The binder covers an exposed β-strand on a ubiquitin-like domain-containing protein from Papaver. The strand is rich in aromatic and aliphatic side chains, with more of the sheet on one side and a helix on the other. The starting design, a 67-residue minibinder, pairs its first strand with this edge and lays its first helix across the sheet.

Target sequence: MSGNPGEATEHAGFISLKIKSNDGIEVFFWTKRNIKLLKLMIAYCDRKELDINTIVFLMDGTAIKAEQTPDELQLEDGDEIDAFEQQI

Starting design: SPRKVFIELFFGEDGEGGPNFDKMSVEELKHFLKVFNSPEVREALKKEIIEKVKDPEKRRELLEVLQ

Here is the predicted structure of the unmutated complex.
């Protein structure tokens, strides 16, 4: 086995993620893998003073949903989520 | 051009959103830096730890990781 089952035990249940936009602002997260992504989206929008209803969040070009979790999306440490304003 | 970097930690465990470095161990901080190691992230972490960590011993331990 390339790593033991406890390789992530100290970090079990947590993951490092980034949300970024084209304006050069990046928000970094250390969060539970079973957290609803809604919480990250809210924190991102609050930090940037944005209306969450105007933002689309993408992972590899695919829209992610607020009720999904990092575990459900099989996210890994260092994964990036792109935030874009909806076009009118 | 300088990027603005923000750090948010420990969502969902203690009922508070936003950075909560009091719950982060030294080993967790080291792991986070292995994933996101840049001068901008280090500077943002230093700023947040100085501002948010109230326990002086914990603050010193975390800052030593960042030097």
């Amino acid at each position: 086995m390339s790593g033991n089952p406890g390789e992530a035990t100290e970090h079990a249940g947590f993951i490092s993620l980034k949300i970024k936009s084209n304006d050069g602002i990046e928000v970094f997260f250390w969060t539970k893998r079973n957290i609803k992504l809604l919480k990250l989206m809210i924190a991102y929008c609050d930090r940037k003073e944005l209306d969450i209803n105007t933002i689309v969040f993408l992972m590899d070009g695919t829209a992610i949903k607020a009720e999904q979790t990092p575990d459900e999306l099989q996210l890994e440490d260092g994964d990036e989520i792109d935030a874009f304003e909806q076009q009118i | 051009s300088p990027r603005k970097v923000f750090i948010e930690l420990f969502f969902g465990e203690d009922g508070e959103g936003g950075p909560n470095f009091d719950k982060m161990s030294v080993e967790e901080l080291k792991h986070f830096l292995k994933v996101f190691n840049s001068p901008e992230v280090r500077e943002a972490l230093k700023k947040e730890i100085i501002e948010k960590v109230k326990d002086p011993e914990k603050r010193r331990e975390l800052l030593e990781v960042l030097q």

All structures and binding changes here are computational predictions, with nothing measured in the lab. Each round makes substitutions in the best binder so far, called the parent sequence, and is compared with it.

## Round 1: the N-terminal loop

Binder Arg3 packs against target Glu26 and forms a salt bridge with it. Against the target, p.Arg3Lys makes for a binder of about the same predicted strength. Lysine keeps the packing and the salt bridge, so either positive side chain seems to serve. The parent sequence stays.

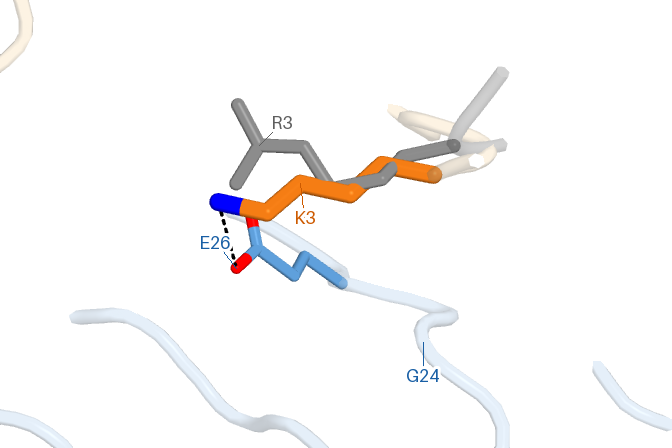
The p.Arg3Lys substitution near target Gly24 and Glu26, with the old side chain gray, the new one orange and target residues blue. Throughout, dashed lines are the polar contacts of just the one model drawn; the text counts only contacts that most of the models share.

## Round 2: the second helix

The p.Val41Glu variant replaces a binder valine that rests on target Phe28. It is predicted to be a much weaker binder, and no reliable bound structure emerges. A carboxylate pressed against an aromatic ring probably loses water without gaining a partner.

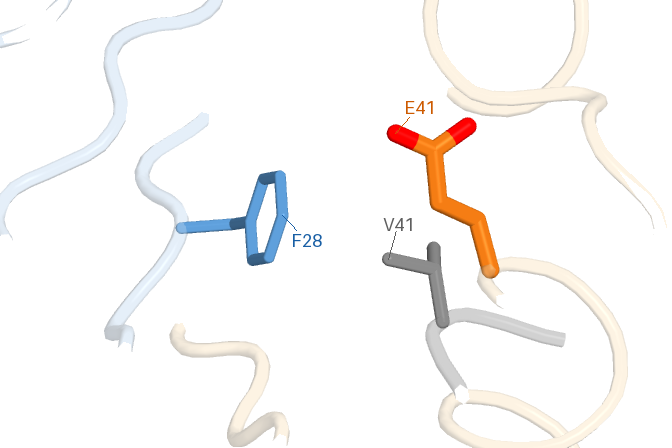
The p.Val41Glu substitution beside target Phe28.

## Round 3: two loops and the first helix

In p.Phe10Leu + p.Glu27Gln + p.Phe36Lys, binder Phe10 has a backbone hydrogen bond to target Trp30, and binder Glu27 lies near the like-charged target Glu10. Binder Phe36 covers target Ser16, Leu17, Lys18, Phe28 and Gly78. The change badly hurts predicted binding and leaves the complex uncertain. Putting lysine beside target Lys18 is a plausible cause, though it is not tested alone.

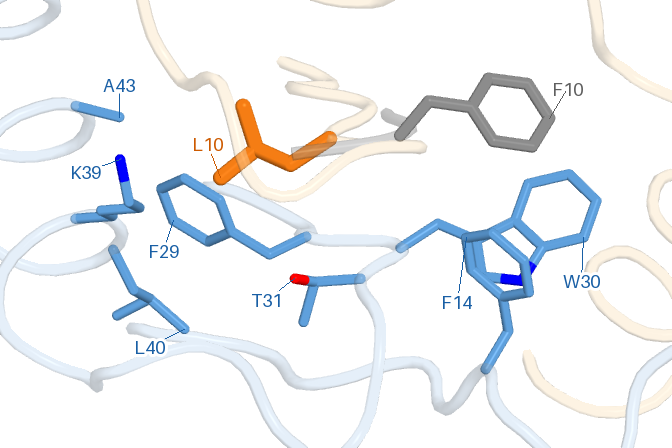
The p.Phe10Leu substitution among target Phe29, Trp30, Leu40 and Ala43.

## Round 4: the pairing strand

Binder Phe6 leans on target Ile25 and Arg47 while its backbone pairs with target Glu26 and Phe28. When p.Phe6Leu is introduced, the modelled complex is about as tight as before. Leucine keeps the pairing and target Ile25, trading Arg47 for Val27, which suggests that a ring is dispensable here. The starting design remains the parent sequence.

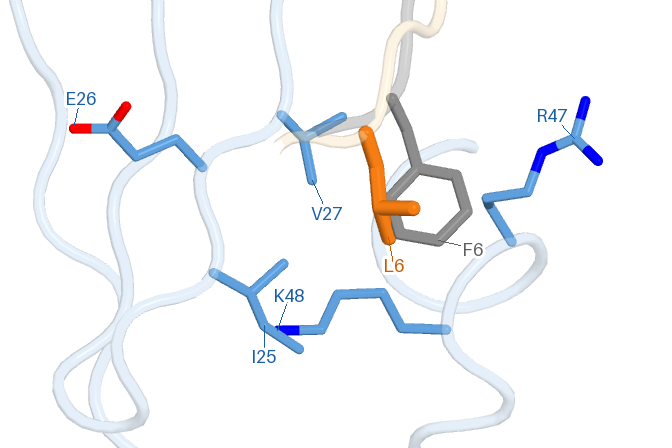
The p.Phe6Leu substitution with target Ile25, Val27 and Arg47.

## Round 5: the first helix

Next is p.Phe32Tyr, at a binder ring lying against target Ser16, Phe28 and Trp30: predicted binding worsens. No dependable placement of the binder is found, but the added hydroxyl may lack room or a partner in this largely aromatic site.

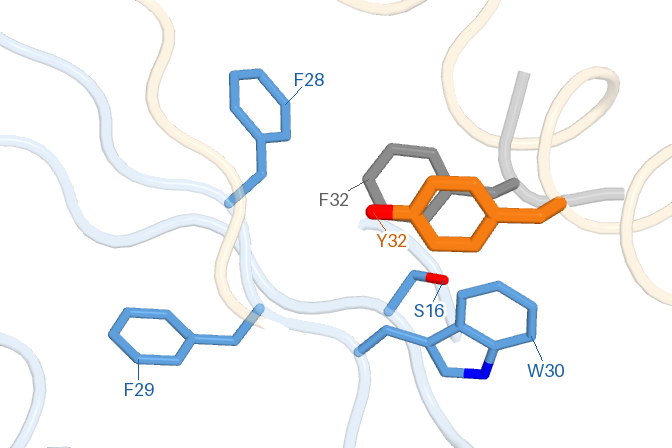
The p.Phe32Tyr substitution facing target Ser16, Phe28 and Trp30.

## Round 6: the N-terminal loop and first helix

Binder Lys4 bonds through its backbone to target Glu26, binder Phe32 sits in the aromatic site, and binder Val35 touches target Ser16 and Asp77. Against the target, p.Lys4Arg + p.Phe32His + p.Val35Leu makes for a worse predicted binder, again without a trustworthy structure. A more polar ring at binder position 32 would fit round 5, but the other substitutions may contribute.

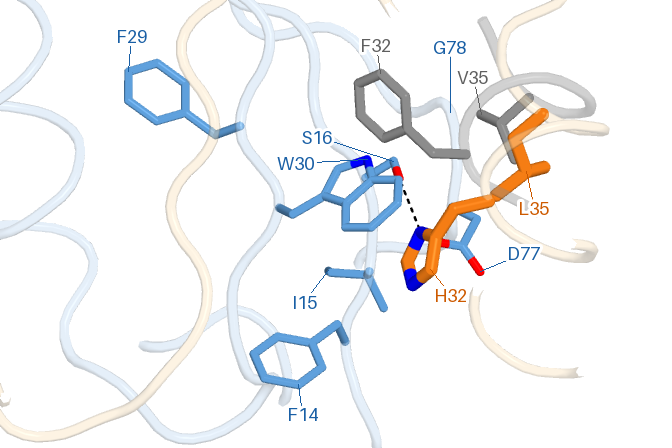
The p.Phe32His and p.Val35Leu substitutions near target Ser16, Trp30 and Asp77.

## Round 7: the pairing strand

The p.Glu8Ile variant replaces a binder glutamate that pairs with the backbone of target Phe28, touches Phe29 and forms a salt bridge with Arg47. It is the stronger binder in prediction and becomes the parent sequence.

Binder Ile8 itself only grazes target Phe28 and Arg47, and the strand appears to slip by one residue. Binder Val5 replaces Lys4 in bonding to target Glu26, binder Ile7 reaches target Val27, and binder Arg3 loses its salt bridge. The gain may come from this rearrangement and from isoleucine's preference for β-strands.

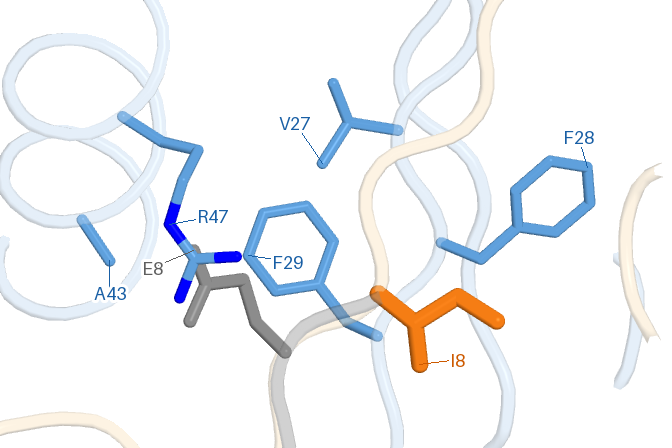
The p.Glu8Ile substitution near target Phe28, Phe29 and Arg47.

## Round 8: the strand and following loop

In p.Ile7Val + p.Phe10Gln + p.Asp14Glu, binder Ile7 packs on target Val27 and Arg47 and pairs with Phe28. Binder Phe10 rests on target Trp30, while binder Asp14 has no lasting contact. The change hurts predicted binding, and the binder shifts. Its Val7 now touches target Phe28, its Gln10 meets target Phe14 and the Trp30 backbone, and its Glu14 stays free. Lost hydrophobic packing may be responsible, but the effects cannot be separated.

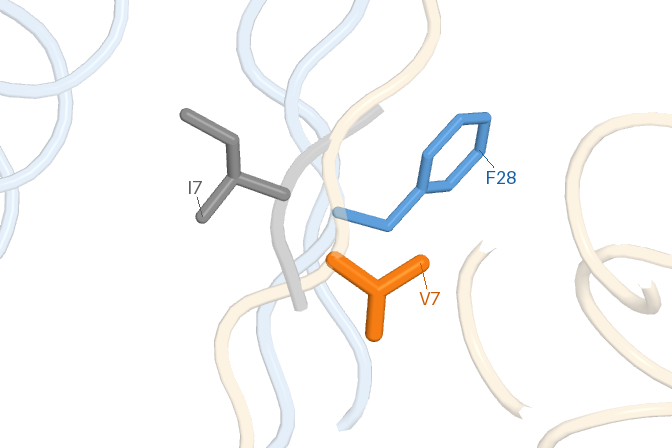
The p.Ile7Val substitution beside target Phe28, with the old binder superimposed on the new pose.

## Round 9: the loop after the strand

Binder Phe10 lies against target Trp30. When p.Phe10Glu is introduced, the complex is predicted to be weaker. Glutamate only brushes target Phe14 and Trp30, and the backbone bonds from binder Val5 to target Glu26 and from binder Phe11 to target Trp30 disappear. A charge seems a poor replacement for the ring, and may loosen the strand pairing.

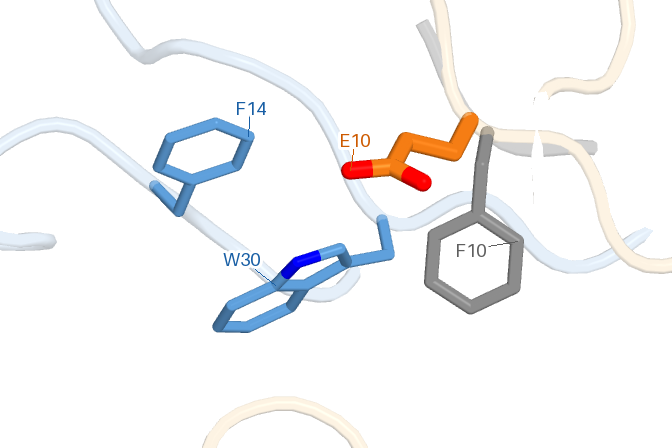
The p.Phe10Glu substitution near target Phe14 and Trp30.

## Round 10: around the aromatic face

Binder Phe10 and Glu28 touch target Trp30, and binder Phe36 spans the patch around target Leu17. With p.Phe10Arg + p.Glu28Met + p.Phe36His, computed binding worsens. Binder Arg10 and Met28 keep target Trp30, the former adding target Phe14 and the latter target Glu10 and His11. Binder His36 hydrogen-bonds to target Ser16 and keeps Phe28, but leaves Leu17, Lys18 and Gly78. That lost coverage could contribute, as could the charge at binder position 10.

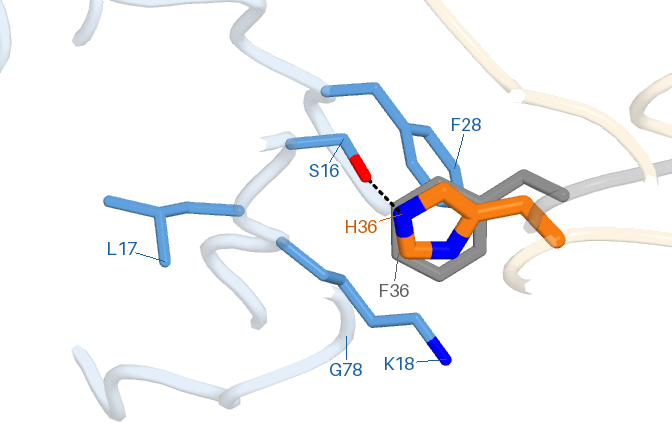
The p.Phe36His substitution over target Ser16, Leu17, Lys18, Phe28 and Gly78.

## Round 11: the second helix

Binder Glu48 forms a salt bridge with target Arg47. Against the target, p.Glu48Tyr makes for a worse binder in the model. Tyrosine hydrogen-bonds to the arginine, and binder Lys52 no longer sits near that like charge, but these apparently fail to repay the lost ion pair.

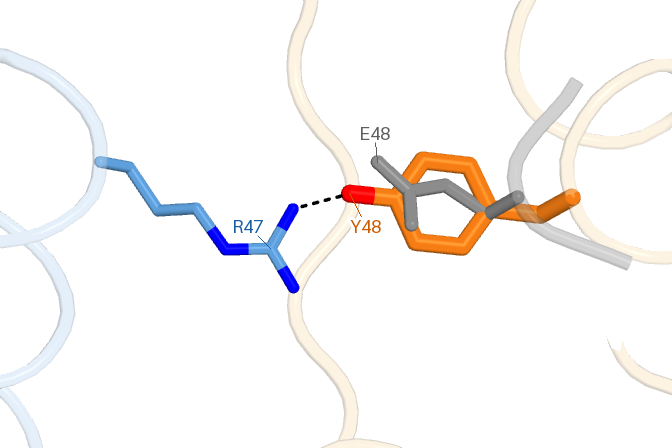
The p.Glu48Tyr substitution beside target Arg47.

## Round 12: the first helix

The p.Phe32Ala variant removes the binder ring from target Ser16, Phe28 and Trp30. It is expected to be the weaker binder. Alanine reaches only target Trp30, probably leaving a gap. With tyrosine also disfavored, the site appears to need both bulk and a nonpolar surface.

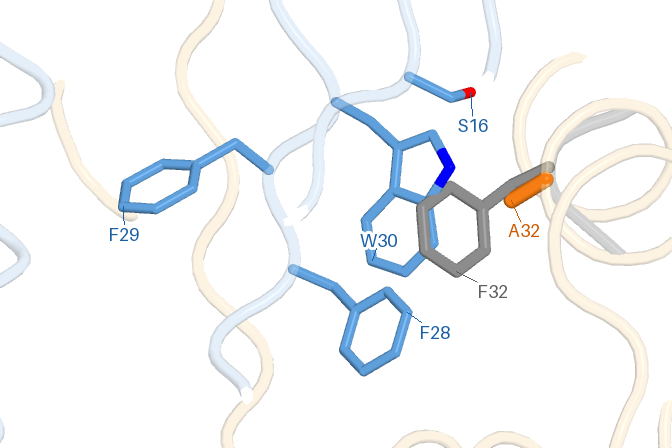
The p.Phe32Ala substitution facing target Ser16, Phe28 and Trp30.

## Round 13: two loops and the first helix

In p.Lys4Pro + p.Phe11Met + p.Glu28Arg, binder Lys4 touches target Gly24 and forms a salt bridge with Glu26, and binder Glu28 contacts target Trp30. Binder Phe11 bonds to the target Trp30 backbone and fills a pocket of target Phe29, Thr31, Ile35, Leu40 and Ala43. The change hurts predicted binding. Binder Pro4 loses the salt bridge, binder Met11 leaves the pocket for target Phe14 and Trp30, and binder Arg28 adds target Glu10. Either loss could account for the result.

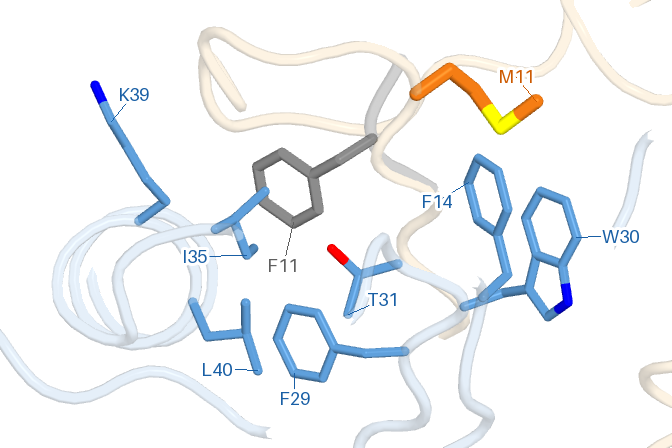
The p.Phe11Met substitution with target Phe14, Phe29, Trp30, Ile35 and Leu40.

## Round 14: the strand and following loop

Binder Phe6 touches target Glu26 and Phe28. Binder Leu9 packs on target Val27, Phe29 and Ala43 and pairs with Phe28 and Trp30, while binder Phe11 occupies the pocket. When p.Phe6Tyr + p.Leu9Met + p.Phe11Ala is introduced, the modelled complex is much tighter, and this becomes the parent sequence.

The strand appears to slide back to its original register. Binder Tyr6 pairs with target Glu26 and Phe28 and covers Ile25, Val27 and Arg47. Binder Met9 lies on target Trp30, which binder Ala11 hardly reaches, and binder Ile8 gains target Val27. Removing Phe11 may free the pocket for binder Phe10, though no single substitution can be credited.

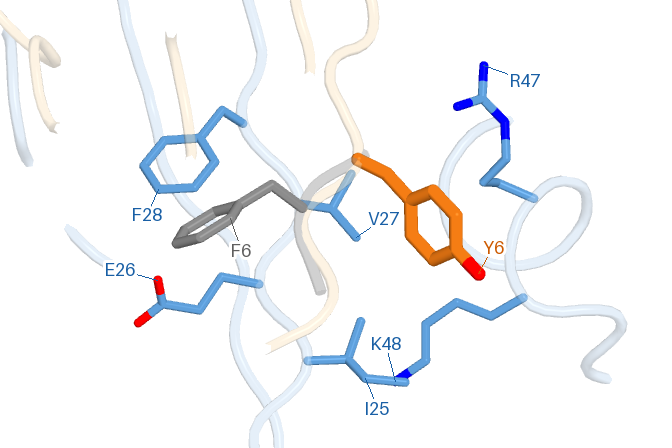
The p.Phe6Tyr substitution with target Ile25, Val27 and Arg47.

## Round 15: the strand and first helix

Binder Tyr6 covers target Ile25, Val27 and Arg47, binder Glu28 hydrogen-bonds to target Trp30, and binder Phe32 fills its aromatic site. With p.Tyr6Thr + p.Glu28Asn + p.Phe32Met, predicted binding worsens sharply. Binder Thr6 keeps its backbone pairing but packs only on target Arg47. Binder Asn28 loses the hydrogen bond, and binder Met32 retains only target Trp30. Thinner contact at all three positions probably adds up.

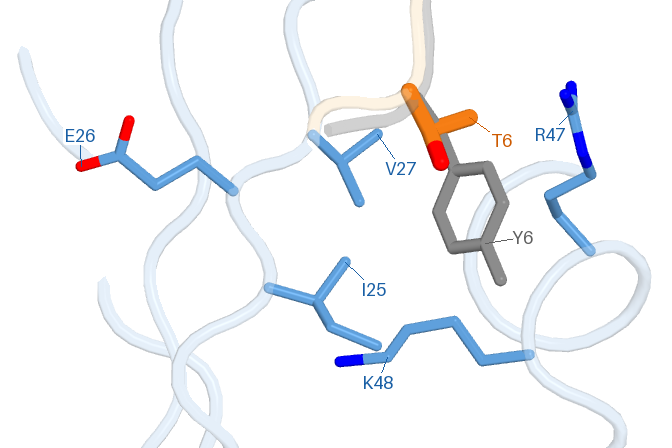
The p.Tyr6Thr substitution near target Ile25, Val27 and Arg47.

## Round 16: the pairing strand

Binder Ile7 now packs on target Phe28. Against the target, p.Ile7Val makes for a better predicted binder, which becomes the parent sequence. Valine scarcely touches target Phe28 and Arg47, so its own contacts do not explain the gain. Binder Phe32 picks up target Phe29, perhaps because the helix settles closer. The same substitution in round 8 had different companions and a different starting register.

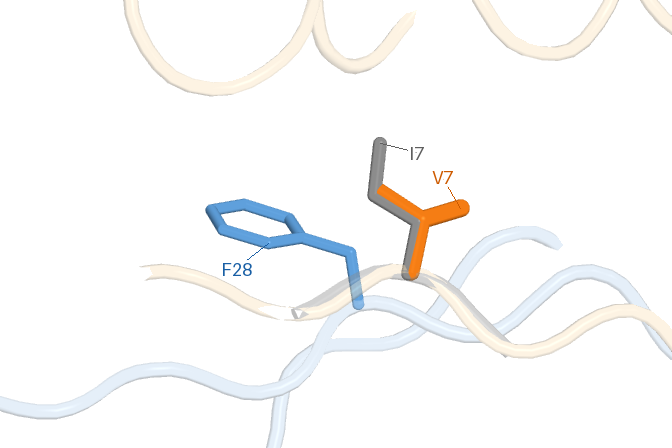
The p.Ile7Val substitution beside target Phe28.

## Round 17: the pairing strand

The p.Tyr6Thr variant, alone this time, removes the binder ring from target Ile25, Val27 and Arg47. It is predicted to be much the weaker binder. Threonine keeps the backbone pairing, touches target Val27 and hydrogen-bonds to Arg47, but misses Ile25. Since phenylalanine and leucine also reach target Ile25 in this register, hydrophobic reach seems to be what matters. This substitution could explain much of round 15.

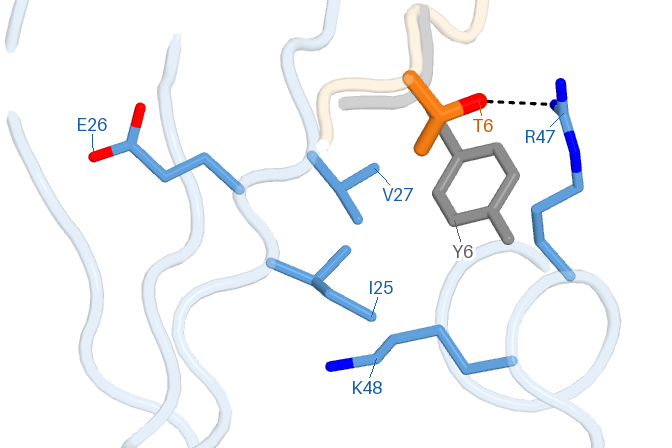
The p.Tyr6Thr substitution with target Ile25, Glu26, Val27 and Arg47.

## Round 18: the pairing strand

Binder Ile8 nestles among target Val27, Phe29, Ala43 and Arg47, and its backbone pairs with target Phe28 and Trp30. The p.Ile8His change greatly hurts computed binding. Histidine preserves the pairing but packs only on target Phe29. A flat, polar ring probably cannot fill the groove between strand and helix as isoleucine does.

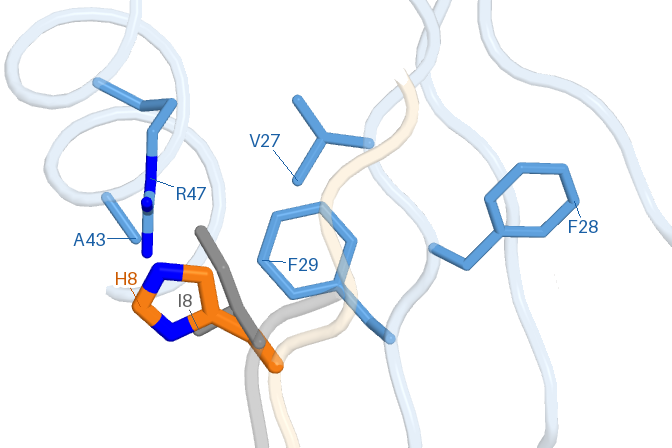
The p.Ile8His substitution among target Val27, Phe29, Ala43 and Arg47.

## Round 19: the strand and following loop

Binder Ile8 sits in the groove and binder Met9 on target Trp30. Binder Phe10 bonds to that residue's backbone and fills the pocket of target Phe29, Thr31, Ile35, Lys39, Leu40 and Ala43. When p.Ile8Leu + p.Met9Gln + p.Phe10Tyr is introduced, the predicted complex is far weaker. Binder Leu8 loses target Arg47 and the backbone bond to Trp30, and binder Gln9 only skims target Trp30. Binder Tyr10 is out of the pocket, perhaps excluded by its hydroxyl, although the cause is not isolated.

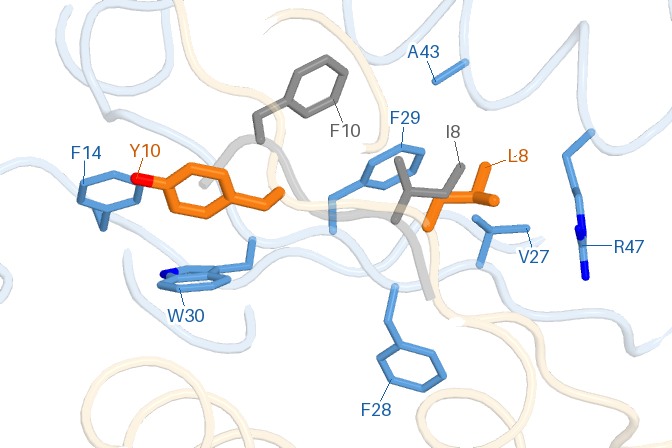
The p.Phe10Tyr and p.Ile8Leu substitutions near target Val27, Phe29, Trp30 and Ala43.

## The resulting design

The best design comes from round 16 and carries p.Phe6Tyr + p.Ile7Val + p.Glu8Ile + p.Leu9Met + p.Phe11Ala. It is predicted to bind far better than the starting design, with a confidently modelled interface.

Final sequence: SPRKVYVIMFAGEDGEGGPNFDKMSVEELKHFLKVFNSPEVREALKKEIIEKVKDPEKRRELLEVLQ

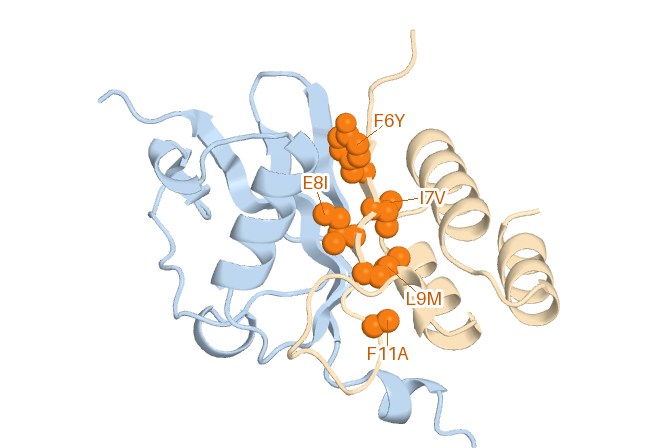
The final complex, with the target pale blue, the binder pale orange and side chains that differ from the start as orange spheres.

## What the target wants

The predictions favor a binder strand paired with target Glu26, Phe28 and Trp30, with hydrophobic side chains pointing toward the target helix. Binder position 6 needs enough reach to cover target Ile25, as tyrosine, phenylalanine and leucine have. Isoleucine suits position 8 in the groove by target Val27 and Ala43, and phenylalanine at position 10 fills the pocket by target Ile35 and Leu40. Valine is preferred to isoleucine at position 7 in this register. Because the strand can slip, each position's role needs rechecking after a substitution.

On the other face of the sheet, the predictions favor binder Phe32 and Val41 against target Phe28, with Phe32 also covering target Trp30. Binder Phe36 looks worth keeping, though it is only changed alongside other residues. At the rim, binder Glu48 is favored opposite target Arg47.

The choices to avoid are a short polar residue at binder position 6, histidine at 8, a charge at 10 or 41, and either alanine or tyrosine at 32. In these models, a new hydrogen bond does not make up for lost hydrophobic packing.